The target was a VOC domain-containing protein.

Target sequence: MITGIGIHSVYVLDQDAALDFYVGKLGFTVDTDVDMGFMRWLTVAPPGQPDRLILLEKPGPPALSEEAAAKVRDLVTQGAMPVTIFATDDCRGTHAALVAKGVEFSQDPEEQPYGIDCAFRDPFGNNLRMTQRAAQERPVDADDIARWAPES

Starting minibinder sequence: SSEKLERFKKFLTALRYVLSRFGLFNGDIDEELDFLLFSLKDYSDSGDKKKVRKRIKKFVKKLKKFLKKNGLDELAEGLDKYYDSIFE

The predicted pose of the binder on its target:
């Protein structure tokens, strides 16, 4: 049986800068930081969840050809990468703490049918979101859809 | 020694994932990594540390040879670096 996601990868452009952000600002802990020679194997986890690993990896061979890695770096800087959604027990409080640490938010905390969420980016352009799940979710309505739609 | 042993265990765990990403996942090597990690986990509690160290050395040598055979010389160098003095 598949029992969960063991490691989730996030492409970063500078692993020391990634540590400054994910550990220094977001409060994650380092699980493993090993110099493999041709790459640095760097995993972090949210506080109190040491089994929830994120691999902070640079695009490159041999996992990606150099050509593919260059395209990924461009997509990261353009903010075109898939979103990572973190869970939080206090969206508004965590938002305020991260603003105080200099994190810029693209969406301040807002009420949604599923709870309170906000959006931001890491220093490289990766799309991040954190969500405080509501105890009782409400159905999506027309106002929600209008709010989510691109401006025209 | 205990710190070096923990760093070596972390290196071996990372190596398993790296080999998987390269498509070099091999049942024999994975099985040897399992035995190596298992032997290291219980090393401090083992009754015959000399025999366990000899087994571990054998597995490390075999793993190094596999890495070099597959053009992964930097990983083989890393293996030696992290293995160095783990029992001192």
């Amino acid at each position: 049986m598949i029992t969960g996601i063991g490691i989730h990868s996030v492409y970063v452009l500078d692993q020391d800068a990634a540590l400054d952000f994910y550990v220094g600002k977001l409060g994650f802990t380092v699980d493993t930081d090993v110099d493999m020679g041709f790459m640095r194997w760097l995993t972090v986890a949210p506080p109190g969840q040491p089994d929830r690993l994120i691999l902070l990896e640079k695009p490159g061979p041999p996992a990606l050809s150099e050509e593919a890695a260059a395209k990924v770096r461009d997509l990261v800087t353009q903010g075109a990468m898939p979103v990572t959604i973190f869970a939080t027990d206090d969206c508004r409080g965590t938002h305020a703490a991260l603003v105080a640490k200099g994190v810029e938010f693209s969406q301040d905390p807002e009420e949604q049918p599923y709870g309170i969420d906000c959006a931001f980016r890491d220093p490289f352009g990766n799309n991040l979101r954190m969500t405080q799940r509501a105890a009782q979710e409400r159905p999506v309505d027309a106002d929600d859809i209008a709010r989510w739609a691109p401006e025209s | 020694s205990s710190e070096k042993l923990e760093r070596f265990k972390k290196f071996l765990t990372a190596l398993r994932y790296v080999l998987s990403r390269f498509g070099l996942f091999n049942g024999d090597i994975d099985e040897e990594l399992d035995f190596l990690l298992f032997s290291l986990k219980d090393y401090s509690d083992s009754g015959d540390k000399k025999k366990v160290r000899k087994r571990i050395k054998k597995f490390v040598k075999k793993l190094k040879k596999f890495l070099k055979k597959n053009g992964l010389d930097e990983l083989a160098e890393g293996l030696d670096k992290y293995y160095d003095s783990i029992f001192e």

All structures and effects on binding described here were inferred from computational predictions, and none was measured.

The model suggested that changing the binder's leucine 15 to asparagine left affinity far lower than in the starting design. Leu15, in the first helix, had rested against the target's Met36, and the mutant could not be placed reliably on the target. A polar amide was probably a poor neighbor for the greasy methionine.

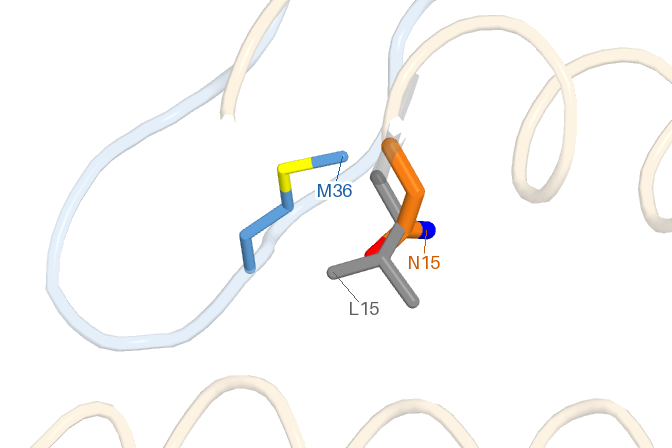
Leucine 15 to asparagine near the target's Met36, with the old side chain gray, the new one orange and target residues blue. The close-ups each come from a single predicted structure, whose polar contacts are dashed; the text goes by what most predictions agree on, which may be fewer bonds.

With lysine 10 changed to glutamate and arginine 21 to threonine, the binder was predicted to be inferior. Lys10 had hydrogen-bonded to the backbone of the target's Asp31 and touched Thr32, while Arg21 had formed a salt bridge with the target's Glu57. No dependable binding mode emerged. Both substitutions removed positive charge near acidic residues, so either could have been responsible.

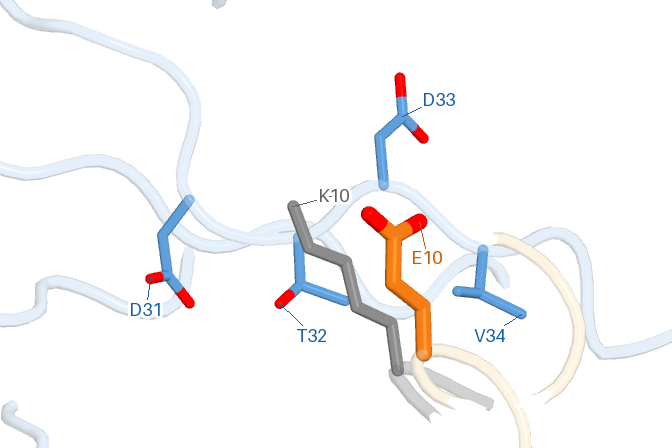
Lysine 10 to glutamate, with the target's Asp31, Thr32, Asp33 and Val34.

The tyrosine 82 to phenylalanine mutant was dropped for weaker predicted binding. From the fourth helix, Tyr82 had leaned on the target's Val34 and hydrogen-bonded to the Asp35 backbone. Phenylalanine kept the ring and lacked only the hydroxyl, yet its complex was uncertain, suggesting that the hydrogen bond mattered.

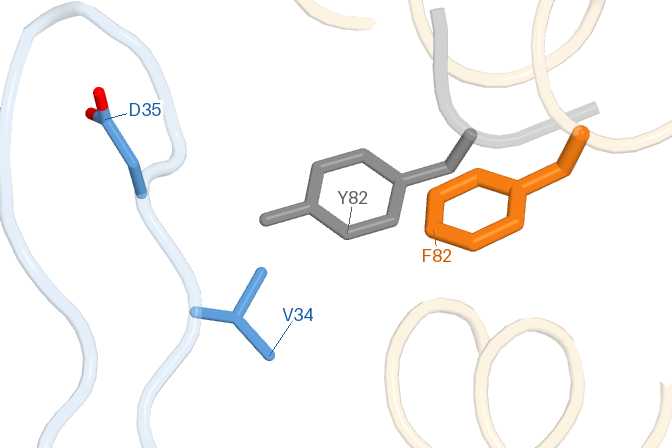
Tyrosine 82 to phenylalanine, with the target's Val34 and Asp35.

The lysine 10 to arginine substitution reduced predicted affinity. The positive charge remained, but the model no longer settled on a binding position. Lysine's compact amine may have suited the target's Asp31 backbone better than arginine's broad, flat tip.

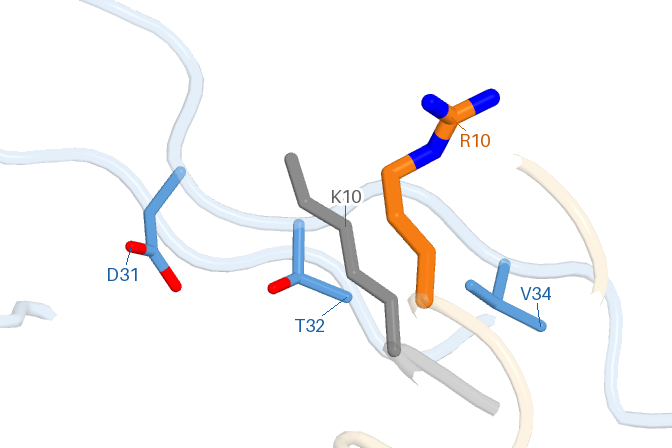
Lysine 10 to arginine, with the target's Asp31, Thr32 and Val34.

Changing phenylalanine 11 to threonine left affinity lower than before, according to the model. The first-helix ring had covered the target's Val34 and Met36, and the mutant's placement was unreliable. Small and partly polar, threonine probably could not cover that hydrophobic surface.

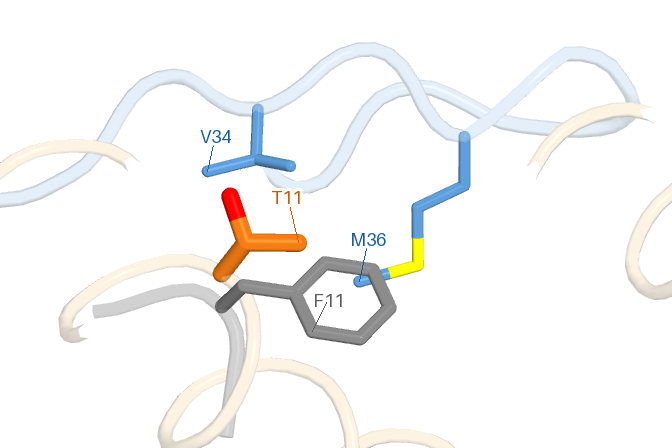
Phenylalanine 11 to threonine, with the target's Val34 and Met36.

With phenylalanine 11 changed to valine and arginine 21 to leucine, the binder was expected to be far inferior. No convincing complex formed in the prediction. The mutant had given up both the ring against the target's Val34 and Met36 and the charge that paired with Glu57, and the two costs could not be separated.

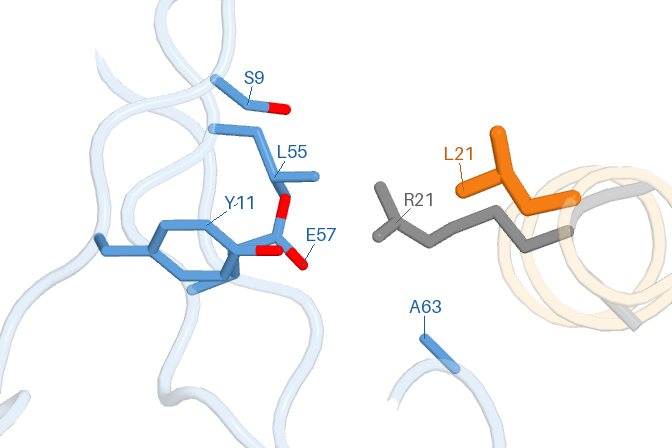
Arginine 21 to leucine, with target residues including Tyr11, Leu55 and Glu57.

The leucine 15 to isoleucine mutant was set aside as a weaker predicted binder. Leucine's contact with the target's Met36 gave way to an uncertain arrangement. Since the two side chains are equal in size and similarly hydrophobic, shape probably mattered: isoleucine branches closer to the backbone and fits differently into a helix.

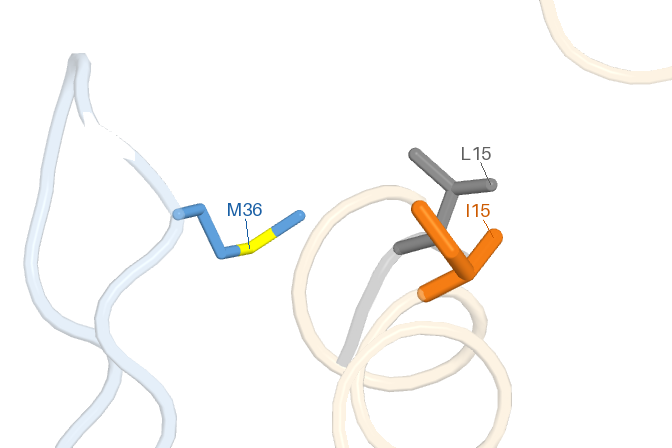
Leucine 15 to isoleucine, with the target's Met36.

The paired substitutions of phenylalanine 11 to leucine and tyrosine 82 to lysine reduced computed affinity. Both rings had lain against the target's Val34, and without them the model found no trustworthy binding mode. Losing either ring, or the tyrosine's hydrogen bond, might have contributed.

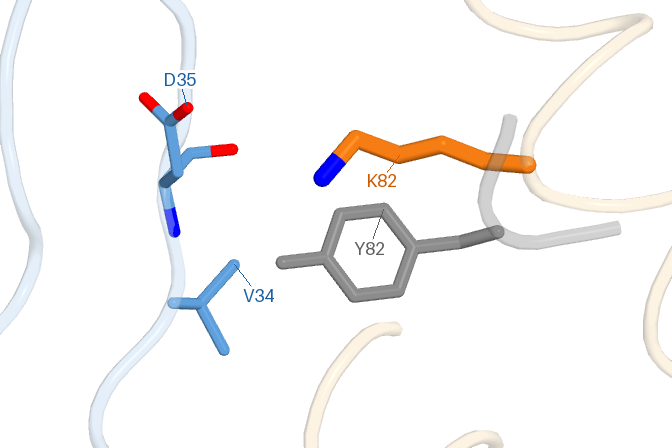
Tyrosine 82 to lysine, with the mutant overlaid on the earlier design's pose beside the target's Val34 and Asp35.

The model suggested that changing arginine 7 to glutamine raised affinity. Neither side chain held a consistent contact with the target in this comparison, so the contacts did not explain the gain. This mutant became the best design so far, and the binder's Gln7 was carried forward.

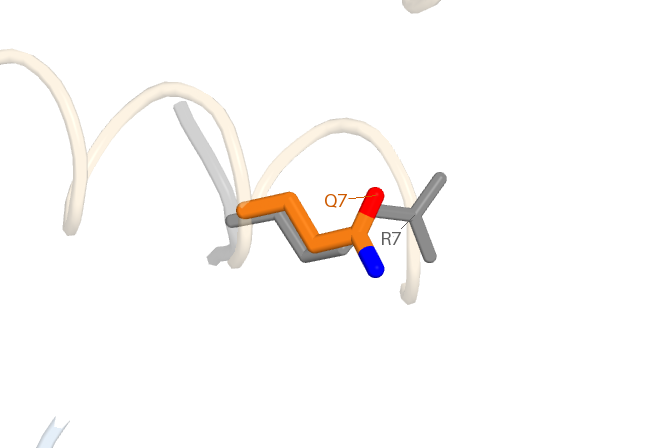
Arginine 7 to glutamine, with no target residue close enough to be drawn.

With leucine 15 changed to isoleucine and leucine 75 to phenylalanine, the binder was predicted to be inferior to the best design so far. Ile15 no longer held against the target's Met36, while Phe75, in the fourth helix, touched Met36 and Phe38 as leucine had. The binder's Arg21 gained a hydrogen bond to the target's Tyr11, and its Phe22 reached Met39. However, the binder's Ala14 lost Met36, its Val18 lost Phe38, and its Glu74 lost a hydrogen bond to the Phe38 backbone. Ile15 had already been unfavorable alone, so the effect of Phe75 remained unclear.

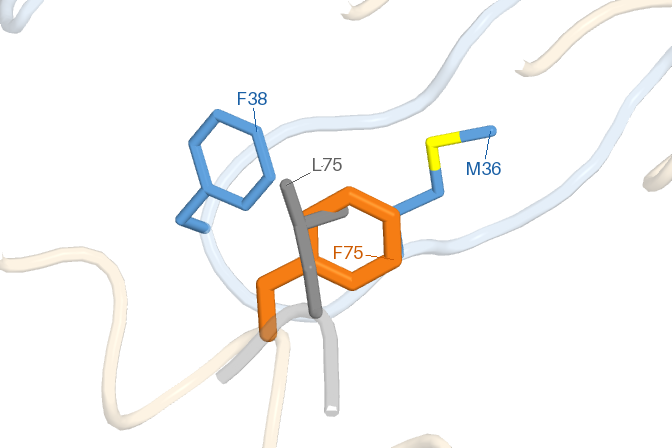
Leucine 75 to phenylalanine, with the target's Met36 and Phe38.

The mutant combining valine 18 to leucine with leucine 75 to methionine was kept for stronger predicted binding. In the first helix, Leu18 retained valine's contacts with the target's Met36, Phe38 and Trp41 and also reached Met39. Met75 stayed on Phe38, although both it and the binder's Leu15 lost contact with Met36. The longer leucine may have filled this hydrophobic patch better, but neither substitution was tested alone. Both entered the best design so far.

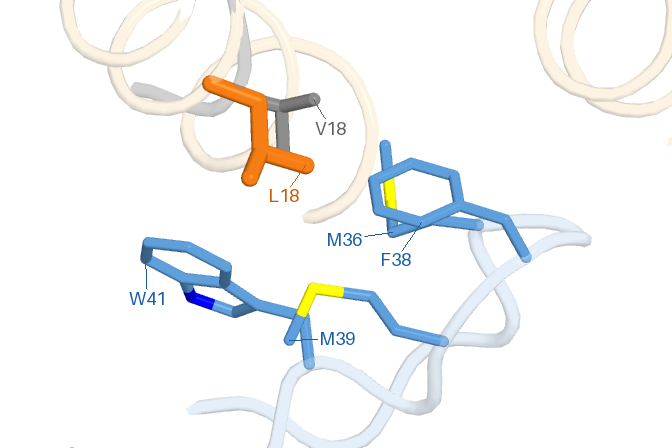
Valine 18 to leucine, with the target's Met36, Phe38, Met39 and Trp41.

Substituting phenylalanine 11 to histidine together with glutamate 74 to leucine sharply reduced predicted affinity. Phe11 had rested on the target's Met36, while Glu74 had touched Gly37 and hydrogen-bonded to the Phe38 backbone. The mutant had no well-defined position on the target. A polar ring beside methionine and the loss of a hydrogen-bonding side chain were both plausible causes.

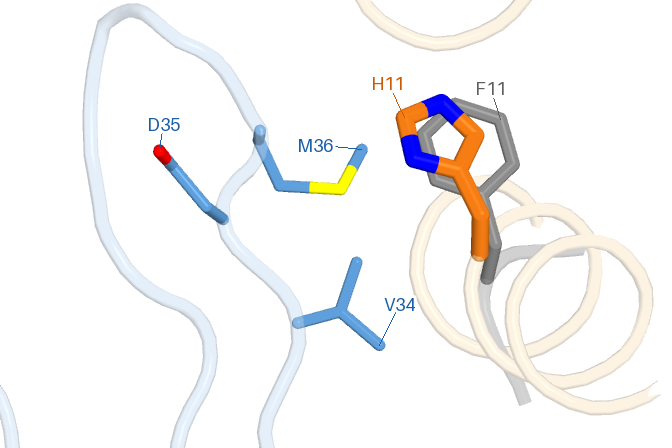
Phenylalanine 11 to histidine, with the target's Val34, Asp35 and Met36.

In the model, changing glycine 78 to glutamine left affinity higher than before. Glycine had made no lasting contact, whereas Gln78 extended from the fourth helix to the target's Asp35 and Met36. It probably filled unused space and may also have steadied the helix, which glycine tends to loosen. Although the binder's Glu74 lost its backbone hydrogen bond, this mutant became the best design so far.

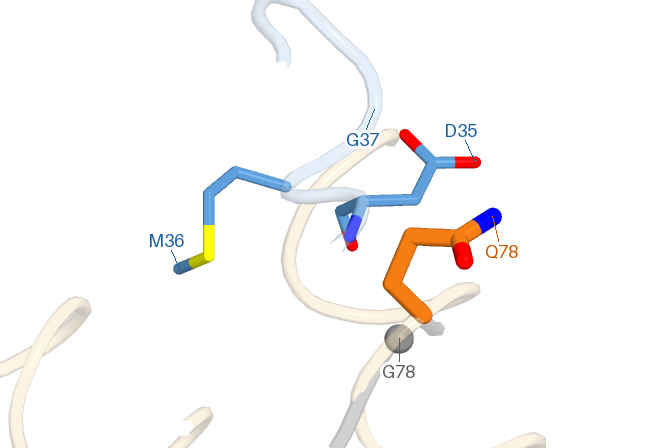
Glycine 78 to glutamine, with the target's Asp35, Met36 and Gly37.

With leucine 15 changed to tyrosine, the binder was expected to be inferior. Leu15 by then only grazed the target's Met36, and tyrosine did no more, so the contacts did not account for the loss. Together with the asparagine and isoleucine results, this hinted that leucine's shape mattered for packing within the binder.

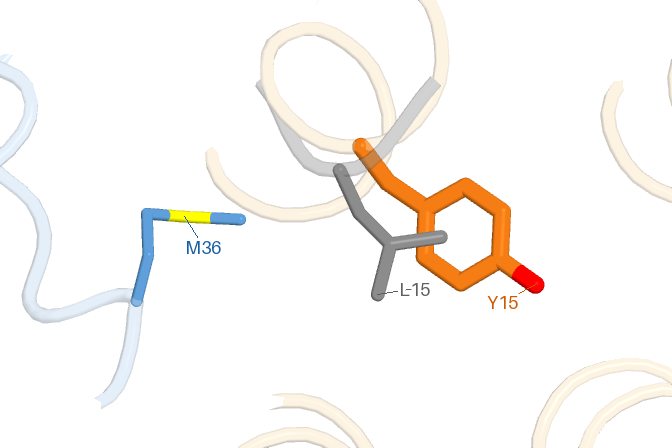
Leucine 15 to tyrosine, with the target's Met36.

The glutamate 74 to tyrosine mutant was dropped because it was modelled to bind less well. Glu74 had lain against the target's Gly37 and Phe38, but Tyr74 touched only Gly37. The rigid ring may have followed this loop less closely than the flexible glutamate.

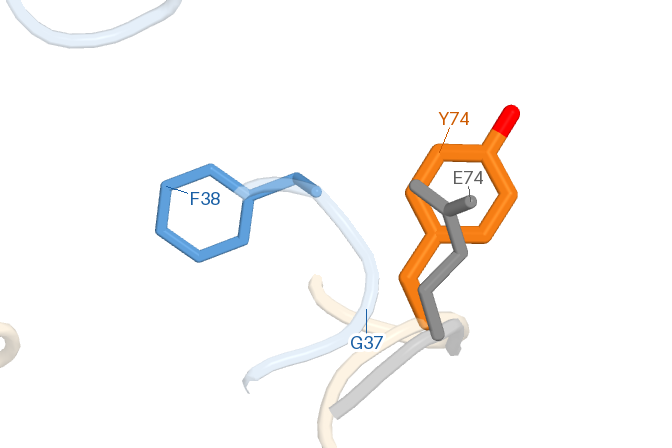
Glutamate 74 to tyrosine, with the target's Gly37 and Phe38.

The substitutions of lysine 10 to leucine and phenylalanine 11 to isoleucine together greatly reduced predicted affinity. Leu10 could not hydrogen-bond to the target's Asp31 and only brushed Thr32. Ile11 kept Met36 and added Val34, but the binder's Leu18 and Glu74 both lost the target's Phe38. Changes near one end of the helix thus appeared to disturb packing farther along the interface.

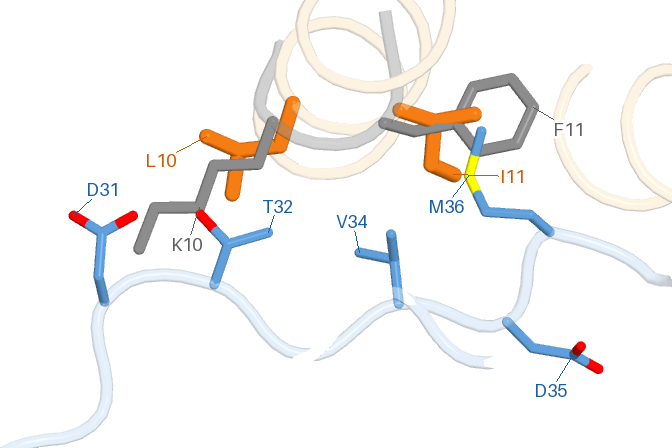
Lysine 10 to leucine and phenylalanine 11 to isoleucine, with target residues including Asp31, Thr32, Val34 and Met36.

The model suggested that changing lysine 68 to arginine left affinity about where it was. This third-helix position had no persistent target contact with either side chain, and the charge was preserved. The binder's Phe11 picked up the target's Val34 without evident benefit, and Lys68 was retained.

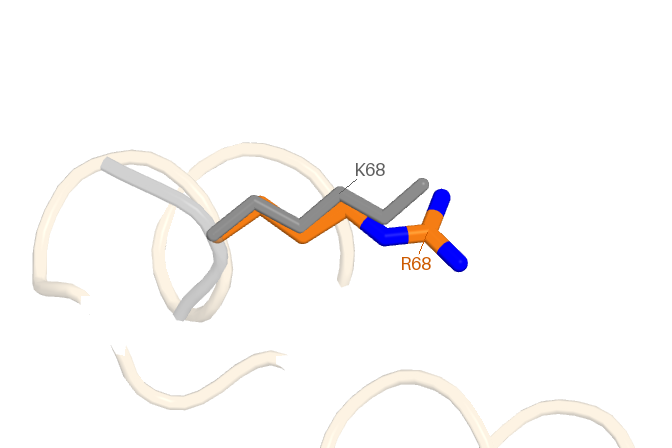
Lysine 68 to arginine, with no target residue near enough to be shown.

With leucine 18 changed to phenylalanine, the binder was predicted to be far inferior. Phe18 kept the target's Met36 and Met39 and reached Pro62, but lost Phe38 and Trp41. The binder's Phe22 also lost Phe38 while gaining Ala63. Added contacts from the binder's Phe11 to Val34 and its Leu15 to Met36 did not compensate. The ring was probably too bulky to nestle between the target's aromatic residues.

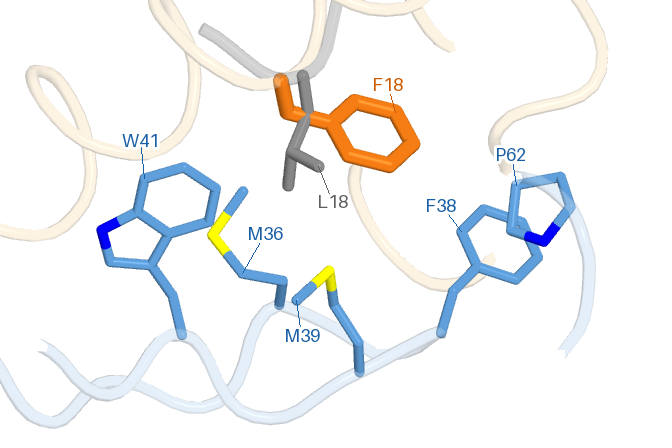
Leucine 18 to phenylalanine, with the target's Met36, Phe38, Met39, Trp41 and Pro62.

The alanine 14 to proline mutant was discarded for much weaker predicted binding. Ala14 had sat against the target's Met36 and Trp41, and no reliable complex was found without it. Proline lacks the backbone hydrogen that a helix needs, so it probably distorted the helix carrying much of the interface.

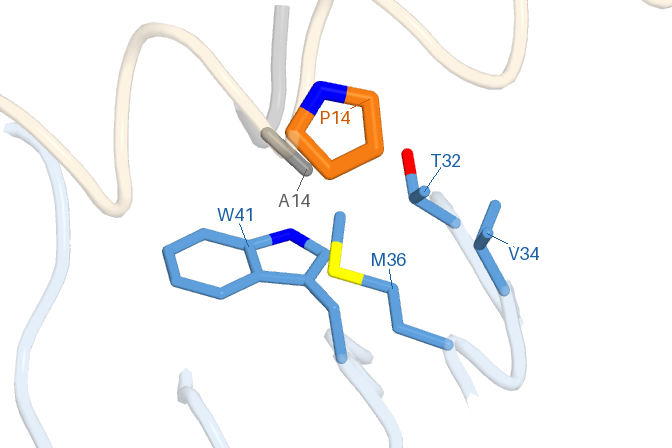
Alanine 14 to proline, with the target's Thr32, Val34, Met36 and Trp41.

The best design overall carried arginine 7 to glutamine, valine 18 to leucine, leucine 75 to methionine and glycine 78 to glutamine. It was predicted to bind far better than the starting design, with a confidently modelled interface.

Final sequence: SSEKLEQFKKFLTALRYLLSRFGLFNGDIDEELDFLLFSLKDYSDSGDKKKVRKRIKKFVKKLKKFLKKNGLDEMAEQLDKYYDSIFE

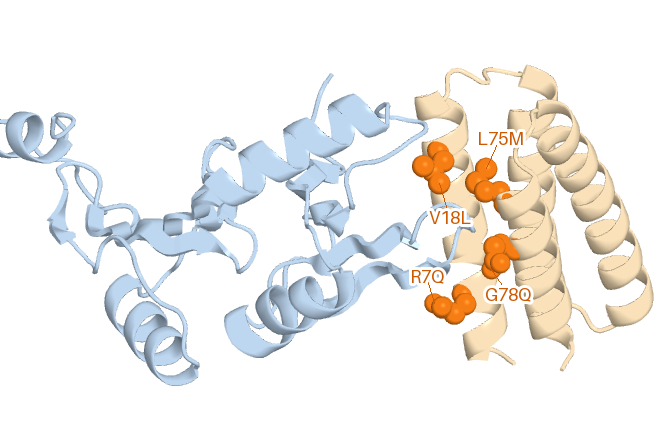
The whole final complex, with the target pale blue, the binder pale orange and side chains that differ from the start as orange spheres.

The predictions favored a binder whose first and fourth helices enclosed the target's Met36 to Met39 loop and the neighboring Trp41. At the center, they favored a medium-sized aliphatic residue, Leu18, supported by a small Ala14 and a flexible Met75, which touched both Met36 and Phe38 in the final model. Binder rings surrounded this core: Phe11 on Met36, Tyr17 on Ile7 and Trp41, and Phe22 on Phe38 and Pro62. Tyr17 and Phe22 were never varied. Leu15 was preferred to every replacement tried, despite its fading target contact.

Around the edge, the predictions favored polar side chains able to reach the target's backbone: Lys10 to Asp31, Tyr82 to Asp35 and, in the final model, Gln7 to Asp33. The binder's Gln78 lay against Asp35 and Met36, and its Glu74 followed Gly37 and Phe38. Its Arg21 paired with Glu57, although that salt bridge was never tested alone.

The predictions disfavored proline at binder position 14, a bulky ring at 18 or 74, and removal of the Tyr82 hydroxyl. Every mutant that replaced Lys10 or Phe11 also fared worse, as did each that gave up packing against the target's Phe38, even when new contacts formed elsewhere.